# A minibinder against the DUF3783 protein of Coprococcus eutactus

The binder covered an exposed strand edge, the helices on either side of it and a nearby loop on the DUF3783 domain-containing protein from Coprococcus eutactus. All structures and binding effects described here were predicted from computer models of the interface, and none was measured.

Target sequence: MMYRQKTMVCEDDSCMKKIFAMNLPADKETVVKEICGVLGAVYERIDSGCGMVKVSDILDGVEYTGATGLKESDSRKLNMEMVVFAGISSRELDIFLDRYRKSGVAPIALKSVATDTNRTWTVEKLYSELAKEYLFYKMHGRK

Starting binder, 73 residues: MSYRIKAYVPPEQLPKVPGRGDIISHPRDVRRIGGKEYEDVFMVIYEVESEEEKEEVIRILRERLGLEVEEEE

A model of the two together, with the target as the first chain:
Amino acid sequence: MMYRQKTMVCEDDSCMKKIFAMNLPADKETVVKEICGVLGAVYERIDSGCGMVKVSDILDGVEYTGATGLKESDSRKLNMEMVVFAGISSRELDIFLDRYRKSGVAPIALKSVATDTNRTWTVEKLYSELAKEYLFYKMHGRK
Amino acid sequence: MSYRIKAYVPPEQLPKVPGRGDIISHPRDVRRIGGKEYEDVFMVIYEVESEEEKEEVIRILRERLGLEVEEEE
């Protein structure tokens, strides 16, 4: 009884595993969903028109409110593939990457881990930062 | 048989690392605690198939660039 109160059991919030994605073609989305099943992660597809939605709202399952925040951010500028990993360990990320590579589908361009910093960002801001980093690396690291 | 190398790369050094890596953005919340500054970093992952390739990548990352590197198999 005395050590039944030790904190081996995680709170649901600290153990929540979520992977959300935008613009994945069907073959890549199928693979991602399968891996989410292996990891016990919740998969969520985000509409490209949700640029003004905060990352934290997606992660916490909050209703997308504030319809006025969707005005110019619903442009079709957000067309690159993106996946975001939340609440998974470094080992679980390795499992994801290994299984994804072994599936034989092409790599997903934009990949990010959710952090205390970027969970305060909108989807549009996260996407913009990831796209800049990806393009910069592809142009300068072409060896 | 295959080796995975993870490097945590500050933004200013990203153009200097070997270009065959896969980037996963990993911005830490590094600028808000008690006068200590941490930099935002990117996780760059290399999957290589030989020890020779592994040692070459690690030499560049650690010795030339001074980066933190994790090895996994």

The binder's second strand paired with the target's K111 to V113. One flanking target helix presented L93, D94, L97 and R101, while the other presented E133, F136 and Y137 and led into a tail bearing R142. Each round made one or more swaps in the binder and was compared with the template, the best design up to that point.

## The target's tail

In round 1, introducing R64E raised predicted binding. R64, in the binder's second helix, had made no steady contact with the target, whereas E64 formed a salt bridge with the target's R142. Replacing a positive charge with a negative one probably made this region more welcoming to the tail. Binder P15 also gained a backbone hydrogen bond to R142, although binder R59 now lay near that like charge and I24 lost its contact with the target's L93. The variant became the template.

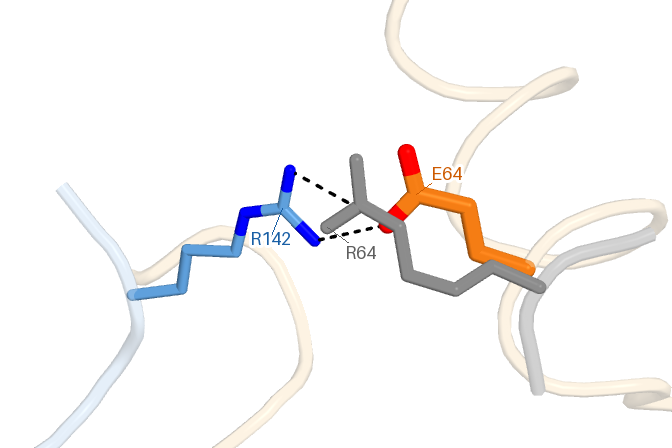
R64E and the target's R142, with the old side chain in gray, the new one in orange and target residues in blue. These views use one predicted model apiece and draw its polar contacts as dashes; the text goes by what most predictions agree on, which may be fewer bonds.

## The paired strand and adjoining loops

The S25E variant, built from the template in round 2, was a far weaker binder in the model. S25 had hydrogen-bonded through its backbone to the target's K111 and V113 and rested against S112. The variant could not be docked with confidence, so its contacts were unknown. A longer, negatively charged side chain may have been hard to accommodate so near the target's E133.

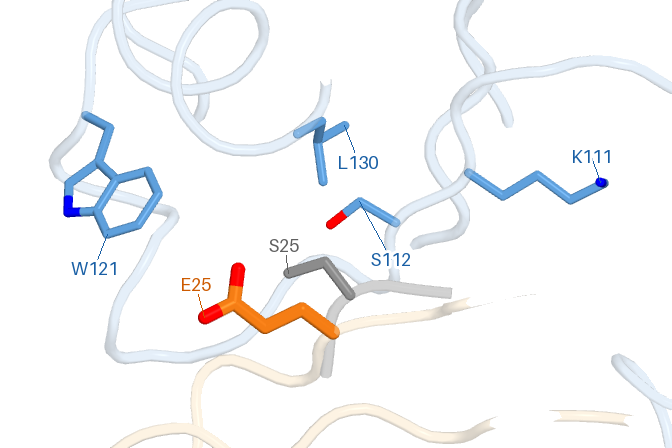
S25E laid onto the earlier pose, with the target's K111, S112, W121 and L130.

In round 3, I23R was predicted to weaken binding sharply. I23, on the same strand, had lain against the target's Y137, and the arginine variant found no reliable placement. Isoleucine offers a compact, greasy surface to an aromatic ring, which a flexible, charged arginine probably could not replace here.

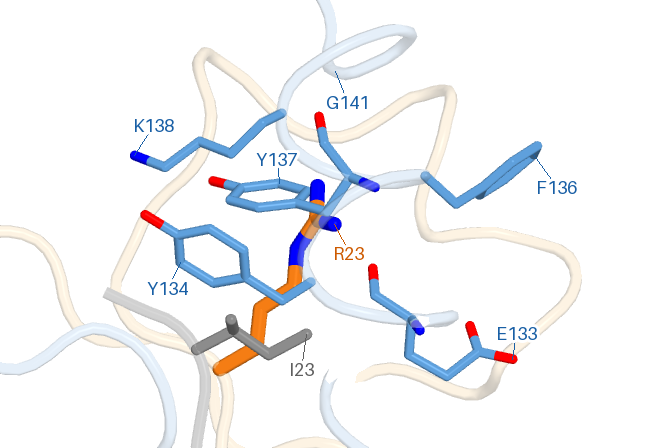
I23R laid onto the earlier pose, with the target's E133, Y134, Y137 and K138.

Against the target, P18W made for a much worse predicted binder in round 4. P18 sat in the loop before the paired strand, where its backbone hydrogen-bonded to the target's Y137. With tryptophan, the model settled on no dependable arrangement. Proline restricts the backbone, so the swap may have loosened the loop.

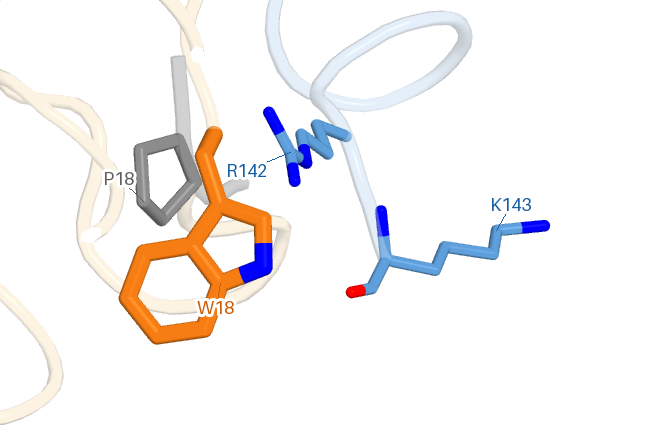
P18W laid onto the earlier pose, with the target's R142 and K143.

Introducing P18Q in round 5 lowered predicted binding steeply. Again no trustworthy complex emerged in which to look for the bond to the target's Y137. Since a large aromatic and a slimmer polar residue fared alike, the likelier cause was the loss of proline's ring.

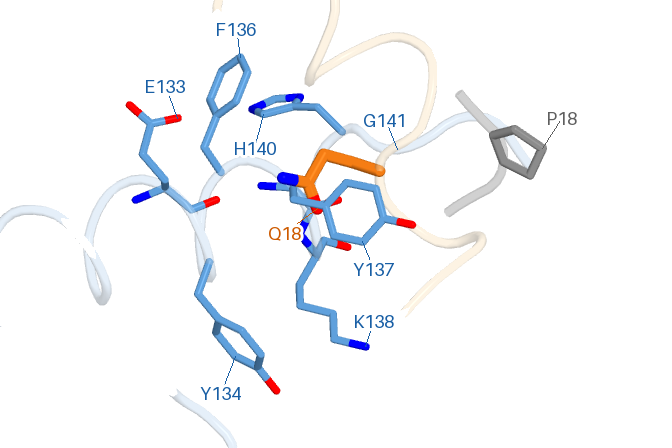
P18Q laid onto the earlier pose, with the target's F136, Y137, K138 and H140.

Round 6 built G21A from the template, and it was modelled as a far weaker binder. G21, in the same loop, had also hydrogen-bonded through its backbone to the target's Y137, and the variant's placement was uncertain. Glycine can adopt backbone angles that are costly for other residues, and the loop may have benefited from that freedom.

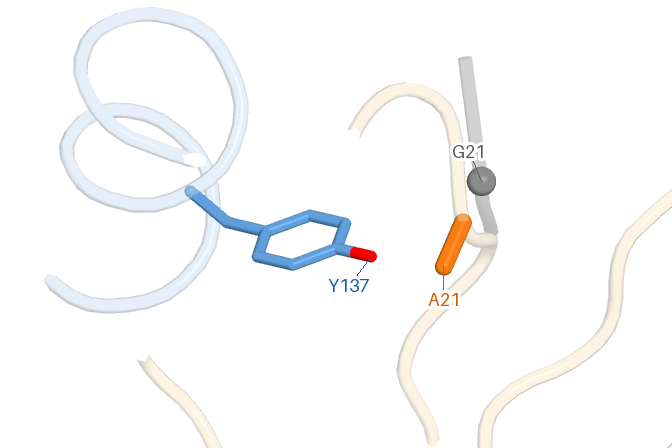
G21A beside the target's Y137.

In round 7, V17I+D22T+H26I was predicted to weaken binding greatly. Binder V17 had shared a backbone hydrogen bond with the target's R142, D22 had formed a salt bridge with K111, and H26 had leaned on V113. The variant gave no credible complex. Threonine could not preserve the salt bridge, but the loss could not be assigned to any single swap. The template still carried only R64E.

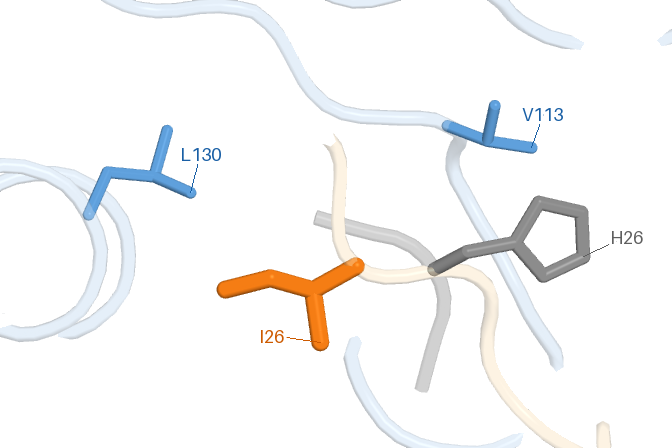
H26I, one of the three swaps, laid onto the earlier pose with the target's V113 and L130.

## The binder's sheet and the flanking helices

F42I made for a better predicted binder in round 8. On the binder's fifth strand, both phenylalanine and isoleucine lay against the target's E133. Elsewhere, binder I24 regained the target's L93, and S2 lost a hydrogen bond to R101. The smaller, β-branched residue suits a strand and may have let the sheet settle better, though the contacts gave no clear explanation. F42I was carried forward.

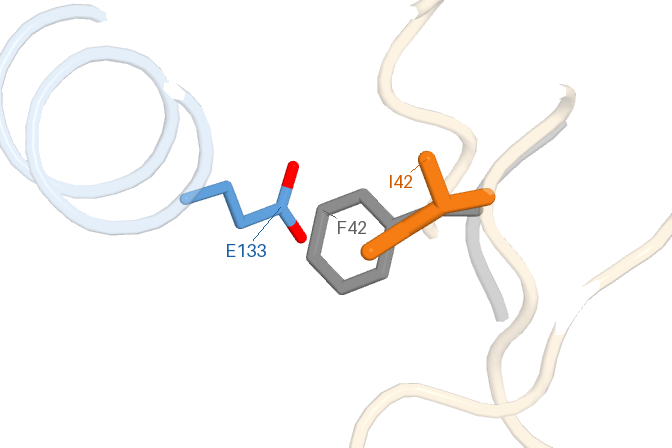
F42I next to the target's E133.

Introducing G21Y+R28W+E72D in round 9 lowered predicted binding. Y21 kept the backbone bond to the target's Y137 and added side-chain contact with it, so glycine was not strictly required, despite the alanine result. W28 only grazed the target, as R28 had, and D72 remained near the like charge of the target's D94. Binder R4 gained contacts with D94 and L97, but P15 and V17 lost their backbone bonds to R142, and P18 lost its bond to Y137. Disturbance of this loop plausibly outweighed the gains, though no swap was isolated.

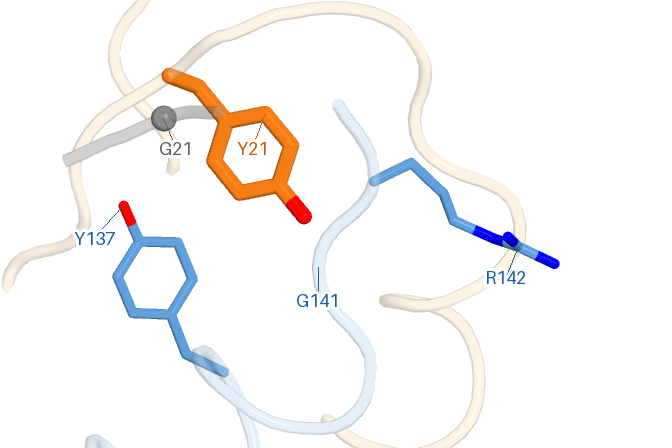
G21Y, one of the three swaps, with the target's Y137, G141 and R142.

The R28N+Y46L+E47Q variant of round 10 was expected to bind more weakly than the template. Binder positions 28 and 46 had only marginal contact before and after. E47, however, had lain against the target's R101 and formed a salt bridge with it, while neutral Q47 scarcely reached it. That was a plausible cost, but binder P18, I24 and P27 also lost contacts with Y137, L93 and N118, respectively, leaving the cause unresolved.

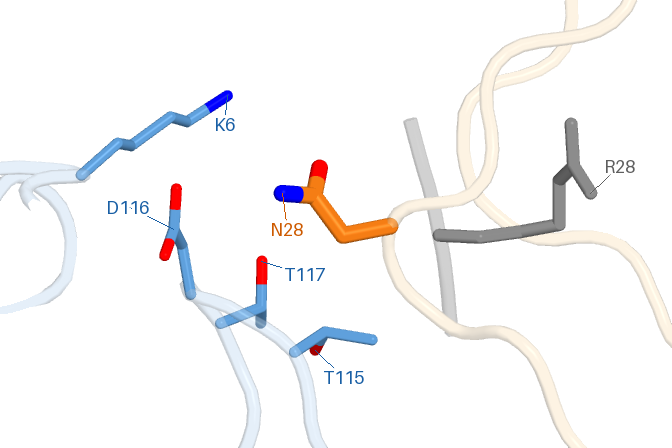
R28N, one of the three swaps, with the target's K6, T115, D116 and T117.

## Along the target's strand edge

In round 11, H26Y was predicted to leave binding about unchanged. Just beyond the binder's paired strand, histidine and tyrosine both rested on the target's V113, suggesting that either flat ring could cover it. The template kept H26.

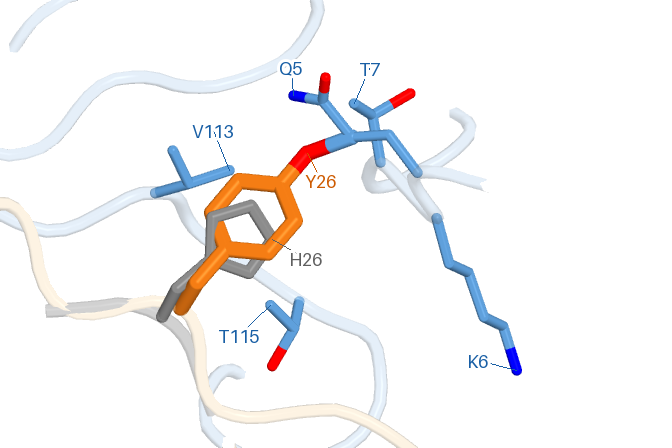
H26Y with the target's V113 and T115 and its nearby Q5, K6 and T7.

I24V made for a better predicted binder in round 12. I24 had reached from the paired strand to the target's L93, L97, K111 and S112, and V24 kept these contacts except L93. Valine is also hydrophobic and β-branched but is a carbon shorter, so it may have fitted the space more comfortably. The variant became the template.

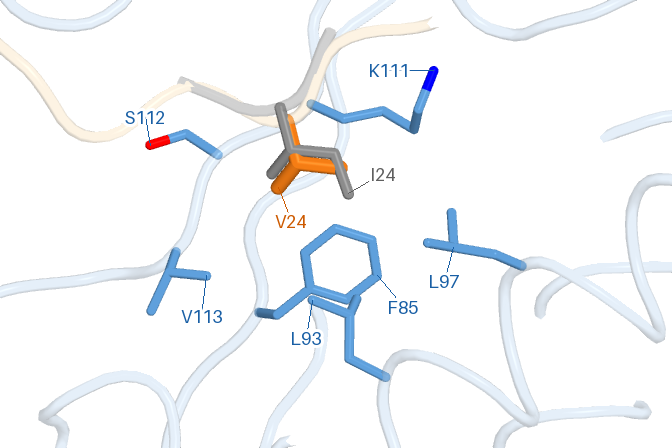
I24V among the target's F85, L93, L97, K111, S112 and V113.

## The ends of the interface

Introducing V17I+P27R+E64R in round 13 lowered predicted binding by a wide margin. I17 kept the backbone bond to the target's R142 and added contact with Y137. R27 lay against T115, where proline had only brushed S112, V113 and N118. R64 reversed round 1, exchanging the salt bridge to R142 for a like-charge encounter, and binder G21 lost a backbone bond to K138. The charge reversal probably contributed, though the other swaps could have done so too.

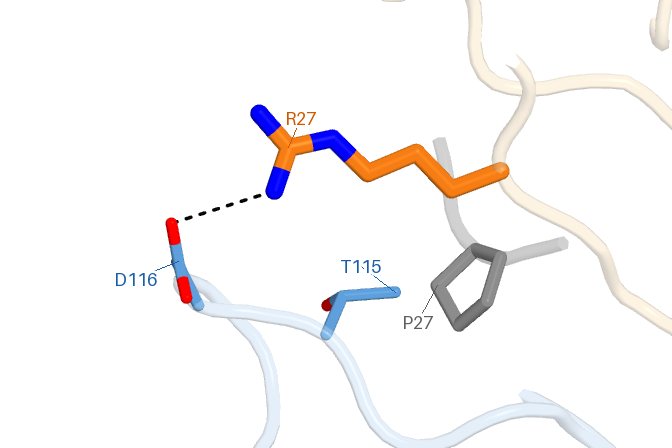
P27R, one of the three swaps, with the old binder laid onto the new pose beside the target's T115 and D116.

The P15H+H26Y+R28G variant of round 14 was the stronger binder in the model. H15, in the binder's first helix, preserved proline's contacts with the target's F136, H140 and R142. Y26 rested on V113, whereas H26 in this template had lain against T115. G28 grazed T115 and T117, where arginine had had no steady partner. Binder L14 gained contact with F136, and P27 gained backbone hydrogen bonds to T115 and N118. Glycine may have helped that loop settle, but the gain belonged to the combination, and H26Y alone had been neutral on an earlier template. All three swaps were carried forward.

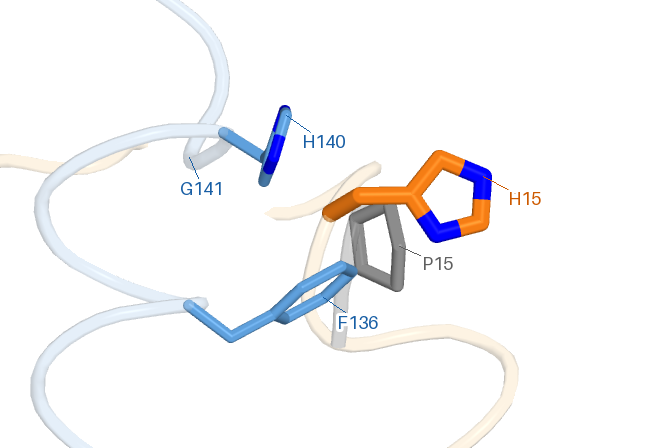
P15H, one of the three swaps, with the target's F136, H140 and G141.

In round 15, P27V was predicted to weaken binding severely. Besides its backbone bonds to the target's T115 and N118, P27 had lain against W121. The valine variant could not be placed reliably. Proline probably both shaped the loop and fitted the tryptophan ring, a reading consistent with round 13.

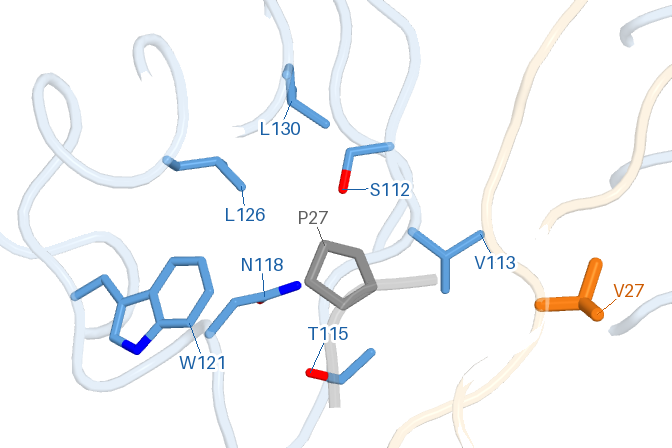
P27V laid onto the earlier pose, with the target's T115, N118, W121 and L130.

## Beside the target's E133 and Y134

S25L made for a worse predicted binder in round 16. L25 preserved the backbone pairing with the target's K111 and V113, added a backbone bond to S112, and touched L130 and E133. It could not make serine's hydrogen bond to E133, however, and binder I42 lost contact with that residue. Together with S25E, this suggested a site suited to a small hydrogen-bond donor.

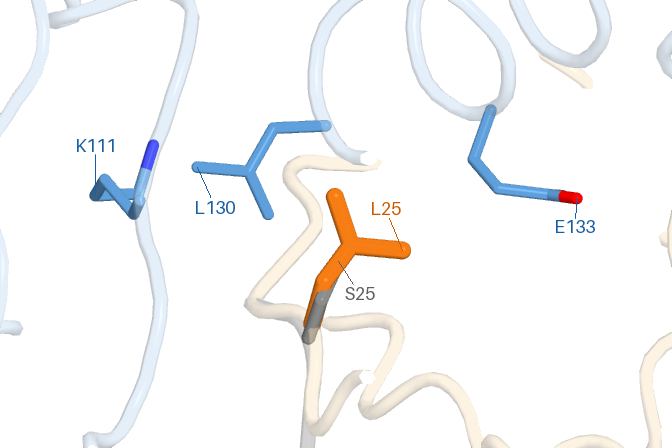
S25L with the target's K111, L130 and E133.

Introducing I23V in round 17 lowered predicted binding. V23 kept the backbone bond to the target's K111 and the contact with Y137, but no longer reached Y134. The shortening that had helped at binder position 24 apparently left this aromatic patch less well covered.

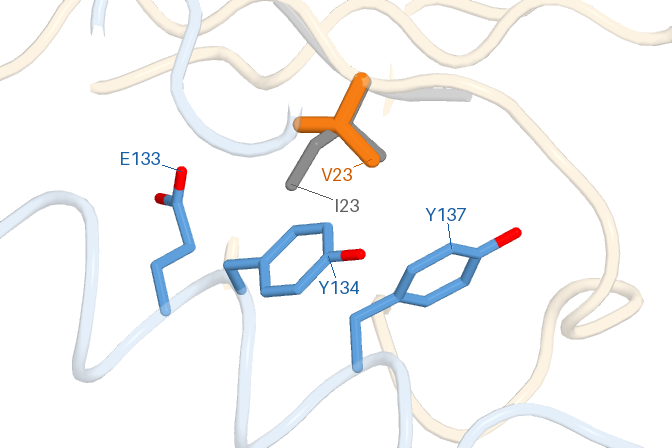
I23V with the target's E133, Y134 and Y137.

## The whole interface

The best design came from round 14 and carried P15H+I24V+H26Y+R28G+F42I+R64E. It was predicted to bind far better than the starting design, and its interface was modelled with confidence.

Final binder: MSYRIKAYVPPEQLHKVPGRGDIVSYPGDVRRIGGKEYEDVIMVIYEVESEEEKEEVIRILREELGLEVEEEE

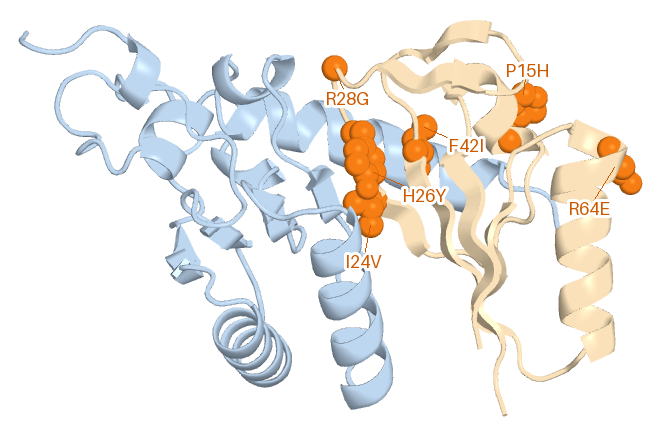
The final complex, with the target in pale blue, the binder in pale orange and side chains that differ from the start as orange spheres.

The predictions favored a binder strand paired with the target's K111 to V113, carrying isoleucine at 23 against Y134 and Y137, the shorter valine at 24 against L97, and serine at 25 to hydrogen-bond with E133. On either side, they favored keeping binder P18 and G21 in the loop along Y137, and P27 against W121. Either histidine or tyrosine served at binder position 26, and isoleucine was preferred to phenylalanine at 42.

Around this core, the favored design paired opposite charges: binder E64, D22, E47 and K6 met the target's R142, K111, R101 and D94, respectively, though only E64 was tested on its own. The predictions argued against arginine at binder position 64, charged or shortened residues at 23, larger side chains at 25, and replacing P18 or P27, even where a swap added contacts.